The binder covered a largely helical surface of a GntR family transcriptional regulator from Bacillota, where a patch of hydrophobic side chains lay among loops and polar residues. All structures and binding outcomes described here are computational predictions, and none came from an assay.

Target sequence, possibly one domain of the protein: MFRIDQRNSTPIYQQLVQEVKEAILKGLLRPSERLPSVRELAVQLTINPNTIQKSYQELERQGIIENLQGKGTFVAEHYRPTKDRERLSILKDDLRRILVDAHYLGLNEDELLRMVEQLLTELKMGEDNR

Starting design, a 72-residue minibinder with three helices: SPDRTRVVFLEIRFDILVRNNPSKPAFERLLRAFRRALRRLRRRFRRSGLSPRLVDEAEERGREYERRFEAQ

In silico complex, binder last:
Amino acid sequence: MFRIDQRNSTPIYQQLVQEVKEAILKGLLRPSERLPSVRELAVQLTINPNTIQKSYQELERQGIIENLQGKGTFVAEHYRPTKDRERLSILKDDLRRILVDAHYLGLNEDELLRMVEQLLTELKMGEDNR
Amino acid sequence: SPDRTRVVFLEIRFDILVRNNPSKPAFERLLRAFRRALRRLRRRFRRSGLSPRLVDEAEERGREYERRFEAQ
């Protein structure tokens, strides 16, 4: 599962956002589970606190985590989508781009659907595989 | 549990670190922190009467992280 991607230009804060979302999807981080503070996580991971702060702010904006004043930061008890139509539109544009790239890589429809099924299976490797 | 959550975030850090061409000192520091966190988690599982299987699996992933880093 360990991959090396020499072309990774994605900002570190976005990589952290993605990794946290995948951990929640896979059930490694549970709803209502307490997360480390920005300061604690920065020390633990040796990552600039501003990067952690930016990641937590984005996760909170998306409704993935909640900061409860005086109590800390938690995985949201149930997912609350931000109802962000702009993000849905961006998602569709990204998918269109991926499909066009897949065509120029020579993938036929069956191969593409199999790839999607494999990725969905990998992402659902949580406690009850849902 | 704070001990389990710490392990999850350290594994996240390994994934990010590898994708961003890590220095050897940064990798070794993270590996030491990960092993320390796993020791704490193992003690917690033992005290609770829980099987250490999840800890054993995480330790094996730690060895895999090390092998892949050294193969770079």

The binder's first helix lay along this surface, running from the target's L28 and E33, past V20 and L41, to Q15. A script chose the swaps, and each design was built on and compared with the baseline, the best design up to that point.

## Leucine at 57

E57->L was predicted to be harmless, leaving binding about the same. This position on the binder's third helix made no lasting contact with the target as either glutamate or leucine. The baseline was unchanged.

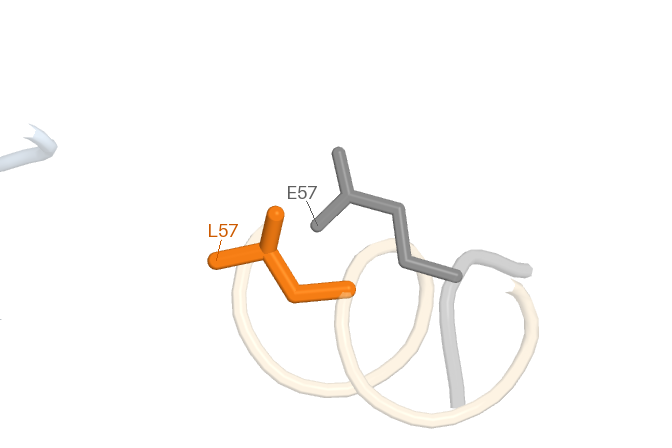
E57->L, with the old side chain in gray and the new in orange; target residues, blue in the close-ups, are too distant to appear here. These views use one predicted model apiece and draw its polar contacts as dashes; the discussion ignores those that don't recur across predictions.

## Leucine at 9

F9->L was predicted to weaken binding greatly and was dropped. From the first helix, F9 had nestled among the target's V20, L29, L35, P36 and L41. With leucine, the binder could not be placed reliably. Leucine is also hydrophobic but has less reach, so it probably could not span this patch.

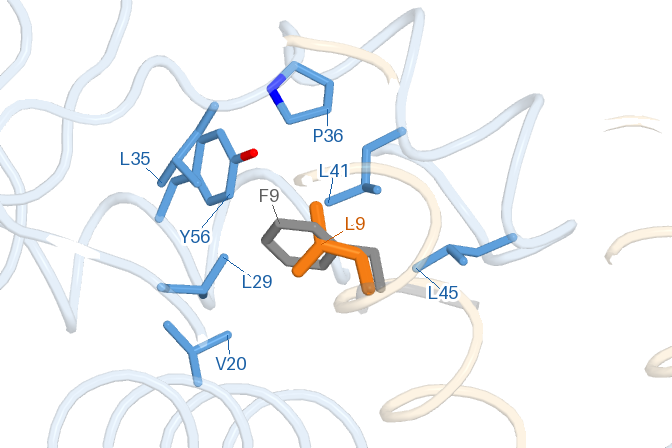
F9->L beside the target's V20, L29, L35, P36 and L41.

## Glutamine at 12

The swap I12->Q was predicted to be very harmful. The binder's I12, about one turn beyond F9, had rested against the target's E19 and V20, and the glutamine design had no dependable binding position. A polar amide may be a poor cover for the edge of a hydrophobic patch. Isoleucine stayed.

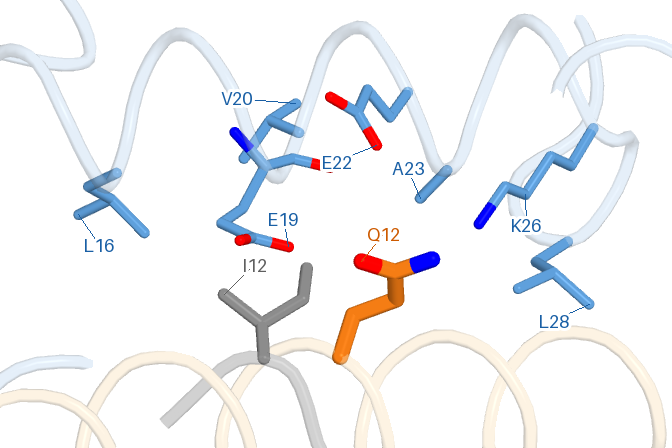
I12->Q, laid onto the earlier design's pose, near the target's L16, E19, V20 and A23.

## Arginine at 24

K24->R was predicted to boost binding and became the baseline. Neither side chain, on the binder's second helix, had a persistent contact with the target. Elsewhere, the binder's T5 traded its hydrogen bond to the target's E33 for simple packing against it. These contacts did not explain the gain.

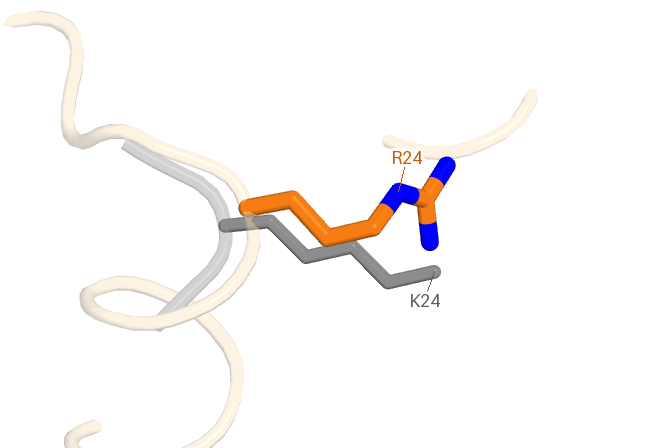
K24->R, with the old binder laid onto the new pose and no target residue close enough to draw.

## Lysine at 12

With I12->K, binding was predicted to diminish sharply, and the swap was discarded. The baseline's I12 leaned on the target's E19. Lysine might in principle pair with that glutamate, but no reliable complex emerged. Together with the glutamine result, this suggested that the position needed a nonpolar side chain.

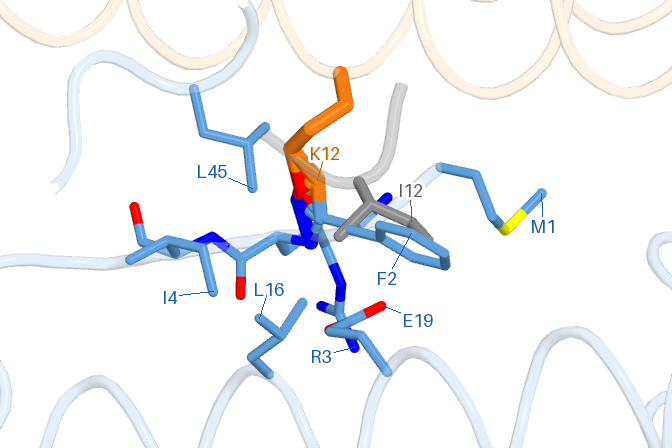
I12->K with target residues including R3, L16, E19 and L45.

## Tyrosines at 4 and 8

Together, R4->Y and V8->Y were predicted to weaken binding severely. Near the start of the first helix, R4 had made a salt bridge with the target's E33 and a hydrogen bond to its L28 backbone, despite the like charge of the target's R30 nearby. The binder's V8 had touched the target's L28 and L29. The new design found no settled position, perhaps through lost charge pairing, crowding or both. Neither swap was kept.

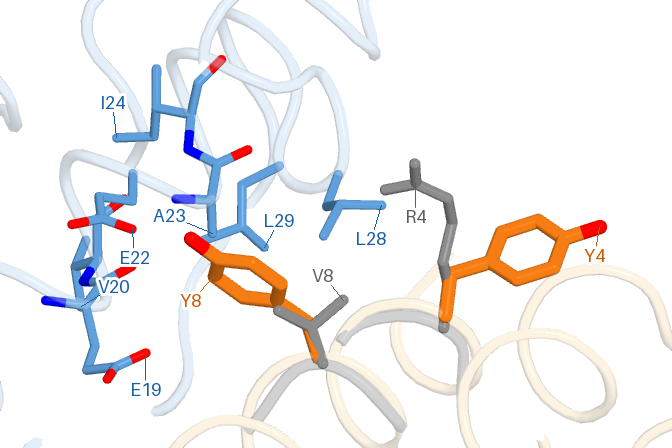
R4->Y and V8->Y, laid onto the earlier design's pose, near the target's A23, I24, L28 and L29.

## Glutamine at 9, arginine at 21

F9->Q with N21->R was predicted to be very harmful, so the baseline stood. The binder's N21, in a loop, had only grazed the target's Q6, whereas F9 had filled the hydrophobic patch. The resulting complex was too uncertain to interpret. Putting an amide into that patch was the likelier cause, though the swaps were not tested separately.

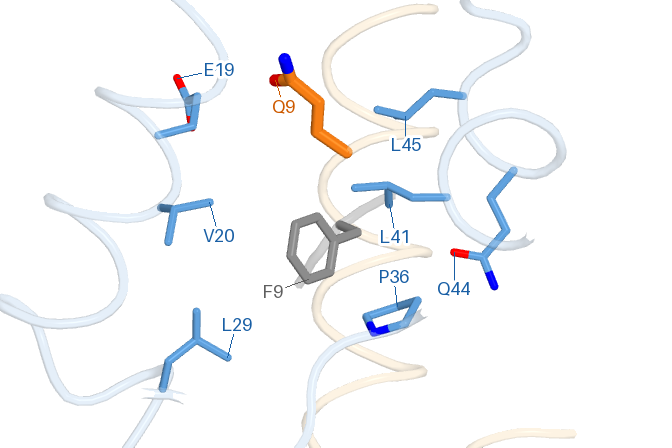
F9->Q among the target's V20, L29, P36, L41 and L45.

## Methionine at 6, asparagine at 19

The pair R6->M and R19->N was predicted to strengthen binding, and both entered the baseline. The binder's R6 had made a backbone hydrogen bond to the target's Q44. M6 instead lay against the target's P36, E40, L41 and Q44, where a flexible nonpolar chain could plausibly cover more of the hydrophobic surface. At the other end of the helix, N19 gave up arginine's salt bridge to the target's E19 and only brushed its R7.

The binder also shifted. Its F9 reached the target's L45, while its T5 met the target's P36 and regained the hydrogen bond to E33. This design alone could not divide the credit between the swaps.

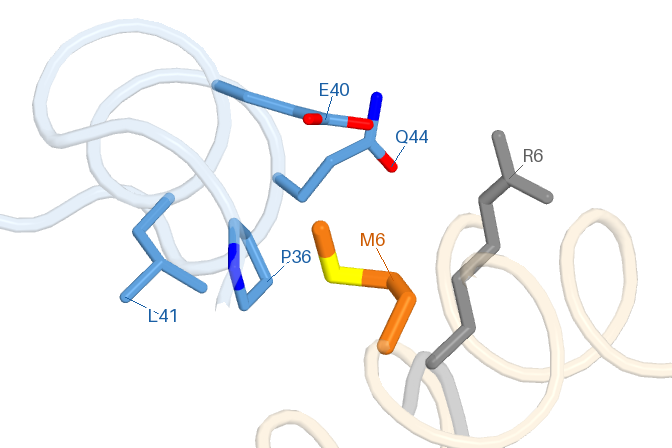
R6->M beside the target's P36, E40, L41 and Q44.

## Tyrosine at 9, lysine at 33

Combining F9->Y and A33->K was predicted to diminish binding greatly, and both were dropped. F9 had been surrounded by nonpolar target residues, and A33, on the binder's second helix, had lightly touched the target's Q44. No trustworthy pose remained. Tyrosine's hydroxyl may have lacked a partner in the patch, or the long lysine may have crowded the interface.

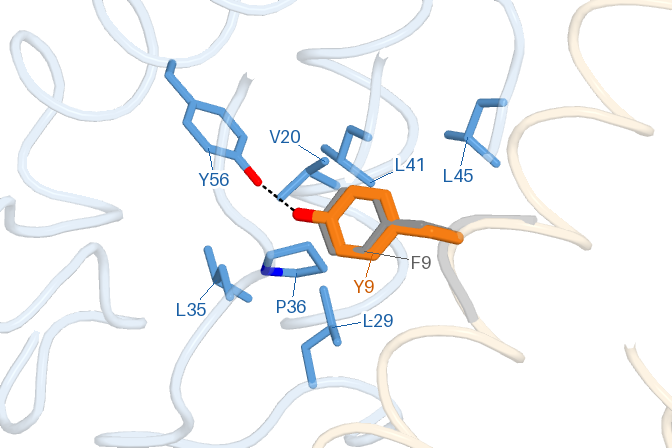
F9->Y among the target's V20, L29, L35, P36, L41, L45 and Y56.

## Arginine at 19

N19->R was predicted to be helpful and was carried forward. In place of asparagine's glancing contact with the target's R7, arginine restored the salt bridge to its E19, a likely source of the gain. The binder's T5 picked up the target's L29 and lost its hydrogen bond to E33. The new baseline differed from the K24->R design only by R6->M, so methionine could now be credited with a predicted benefit of its own.

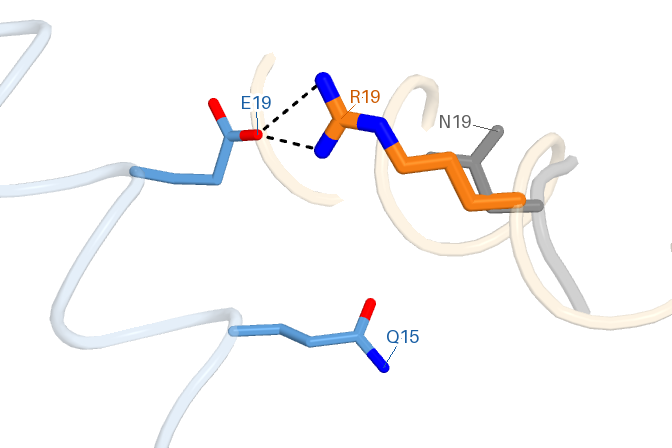
N19->R near the target's Q15 and E19.

## Leucine at 20, arginine at 64

N20->L and E64->R together were predicted to weaken binding by a wide margin. N20, at the end of the first helix, had packed against the target's I12 and hydrogen-bonded to its Q15. Leucine kept neither contact, the binder moved, and its F9 lost the target's L45. Position 64, on the third helix, stayed clear of the target throughout. The contacts pointed toward position 20 without isolating it, and neither swap was retained.

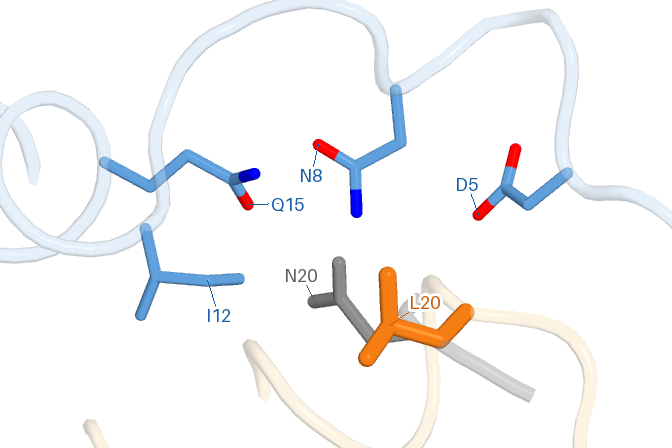
N20->L near the target's D5, N8, I12 and Q15.

## Valine at 20

On its own, N20->V was predicted to be very harmful. Valine lost asparagine's contacts with the target's I12 and Q15 and only skimmed its D5. New contacts from the binder's P2, R4 and R19, to the target's R34, E33 and Q15 respectively, did not compensate. As with leucine, a branched nonpolar side chain seemed ill suited to this polar edge, and N20 stayed.

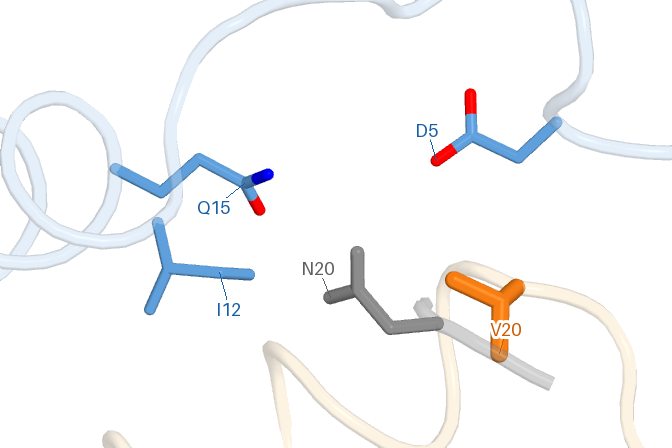
N20->V near the target's D5, I12 and Q15.

## Arginine at 60

Binding was predicted to diminish with E60->R, and the baseline was retained. Neither residue engaged the target from this third-helix position, so the contacts offered no explanation. Reversing a charge on an already arginine-rich binder might have cost it some stability.

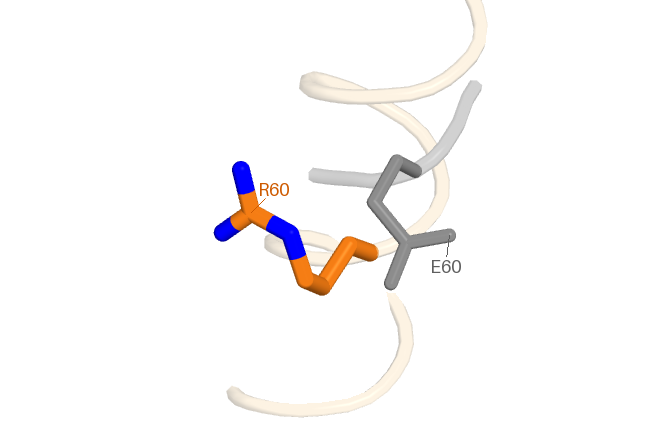
E60->R, with no target residue close enough to draw.

## Lysine at 1

S1->K was predicted to weaken binding substantially and was set aside. The binder's terminal serine had made marginal contact with the target's E33, and lysine formed no lasting contact despite its complementary charge. So small a change at the interface did not account for the size of the loss.

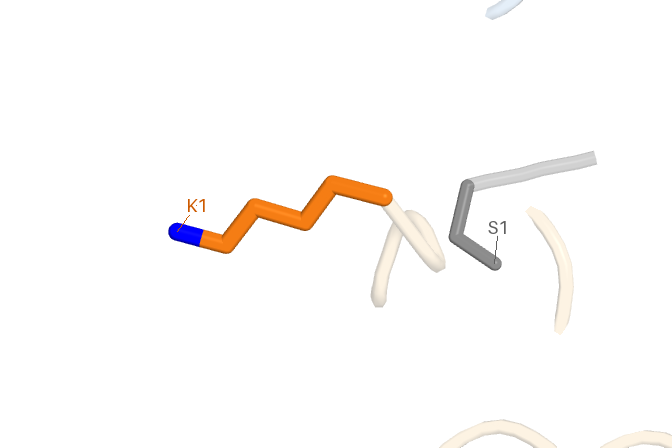
S1->K, with the old binder laid onto the new pose and no target residue close enough to draw.

## Leucine at 9, glutamate at 16

F9->L with I16->E was predicted to diminish binding heavily. The baseline's F9 touched the target's L16, V20, L35, P36, L41, L45 and Y56, but leucine reached only P36 and L41. The binder's I16 had lain across the target's Q15, L16 and E19, while glutamate scarcely met E19, whose charge would be expected to repel it.

The binder shifted, its I12 leaving the target's V20 and its R13 losing the target's I47 and the hydrogen bond to the L45 backbone. Since F9->L alone had already been predicted to be very harmful, glutamate's share was unclear. Both were dropped.

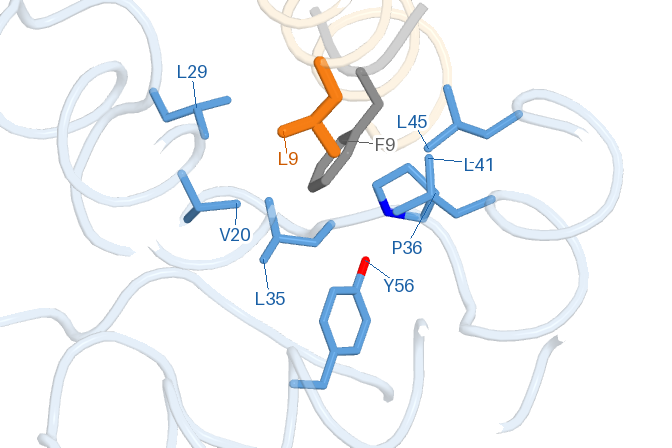
F9->L among the target's V20, L35, P36, L41, L45 and Y56.

## Methionine at 9, leucine at 16

F9->M with I16->L was predicted to boost binding, and the pair joined the baseline. M9 touched fewer target residues than phenylalanine but held V20, P36, L41 and Y56. Its long, unbranched nonpolar chain may have reached where leucine could not. The binder's L16 kept isoleucine's partners, the target's Q15, L16 and E19.

The binder's T5, L10 and R13 gained packing against the target's R34, L41 and T51 respectively. Its I12 left the target's V20, and two hydrogen bonds disappeared, from R13 to the target's L45 backbone and from N20 to its Q15. That last bond was therefore apparently dispensable. Neither swap could be credited separately.

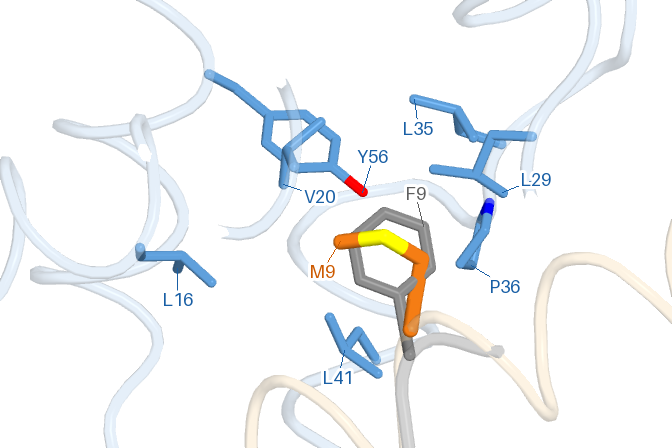
F9->M among the target's L16, V20, P36, L41 and Y56.

## Leucine at 57, alanine at 69

E57->L together with F69->A was predicted to be very harmful, and neither was kept. Both third-helix positions had been out of contact with the target, yet the new design could not be placed with any certainty. Because E57->L had been neutral on an earlier baseline, suspicion fell on F69->A, which may have removed a ring supporting the binder's own fold.

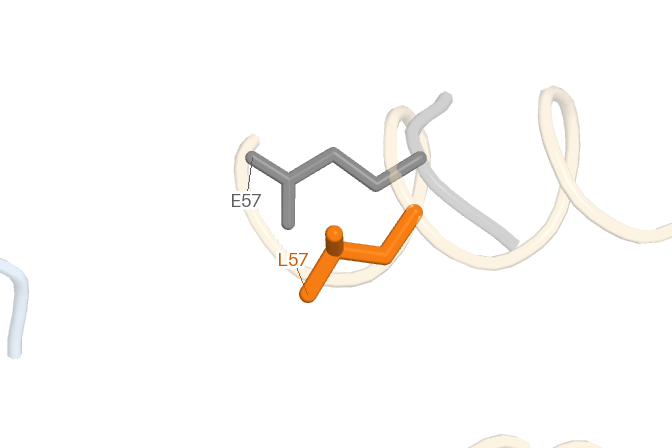
E57->L, laid onto the earlier design's pose, with no target residue close enough to draw.

## The resulting design

The best design overall carried R6->M, F9->M, I16->L and K24->R. It was predicted to bind far more strongly than the starting design, with a confidently modelled interface.

Final sequence: SPDRTMVVMLEIRFDLLVRNNPSRPAFERLLRAFRRALRRLRRRFRRSGLSPRLVDEAEERGREYERRFEAQ

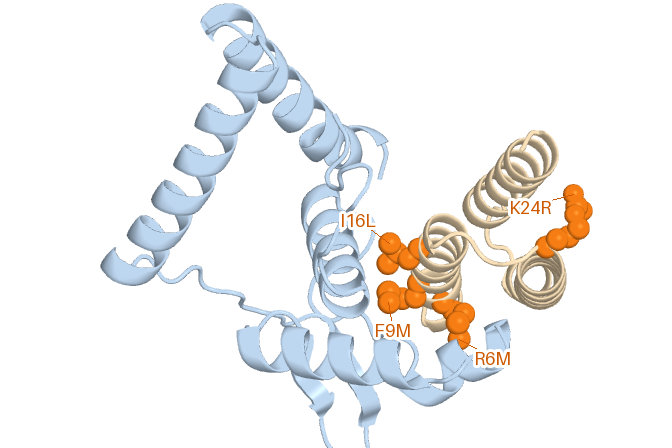
The whole final complex, with the target in pale blue, the binder in pale orange and the side chains that differ from the start as orange spheres.

## What the target wants

The predictions favored a first helix with a nonpolar center. Binder position 9 suited a far-reaching hydrophobic side chain, phenylalanine or methionine, against the target's V20, P36, L41 and Y56. Methionine at 6 extended that cover toward the target's E40 and Q44. Isoleucine at 12 and leucine or isoleucine at 16 lay along the target's E19, while the binder's L10, R13, A33 and F34 gathered around the target's L45.

Polar residues were favored at the ends of this helix. The binder's R4 paired with the target's E33 and its R19 with the target's E19, and asparagine was preferred at 20.

The predictions argued against leucine at binder position 9, glutamine or lysine at 12, and valine at 20. Polar groups at 9, tyrosines at 4 and 8, glutamate at 16, leucine at 20 and alanine at 69 were also suspect, though tested only in pairs. Positions with little or no target contact were not automatically free to change: the predictions favored keeping S1 and E60, and placing arginine at 24.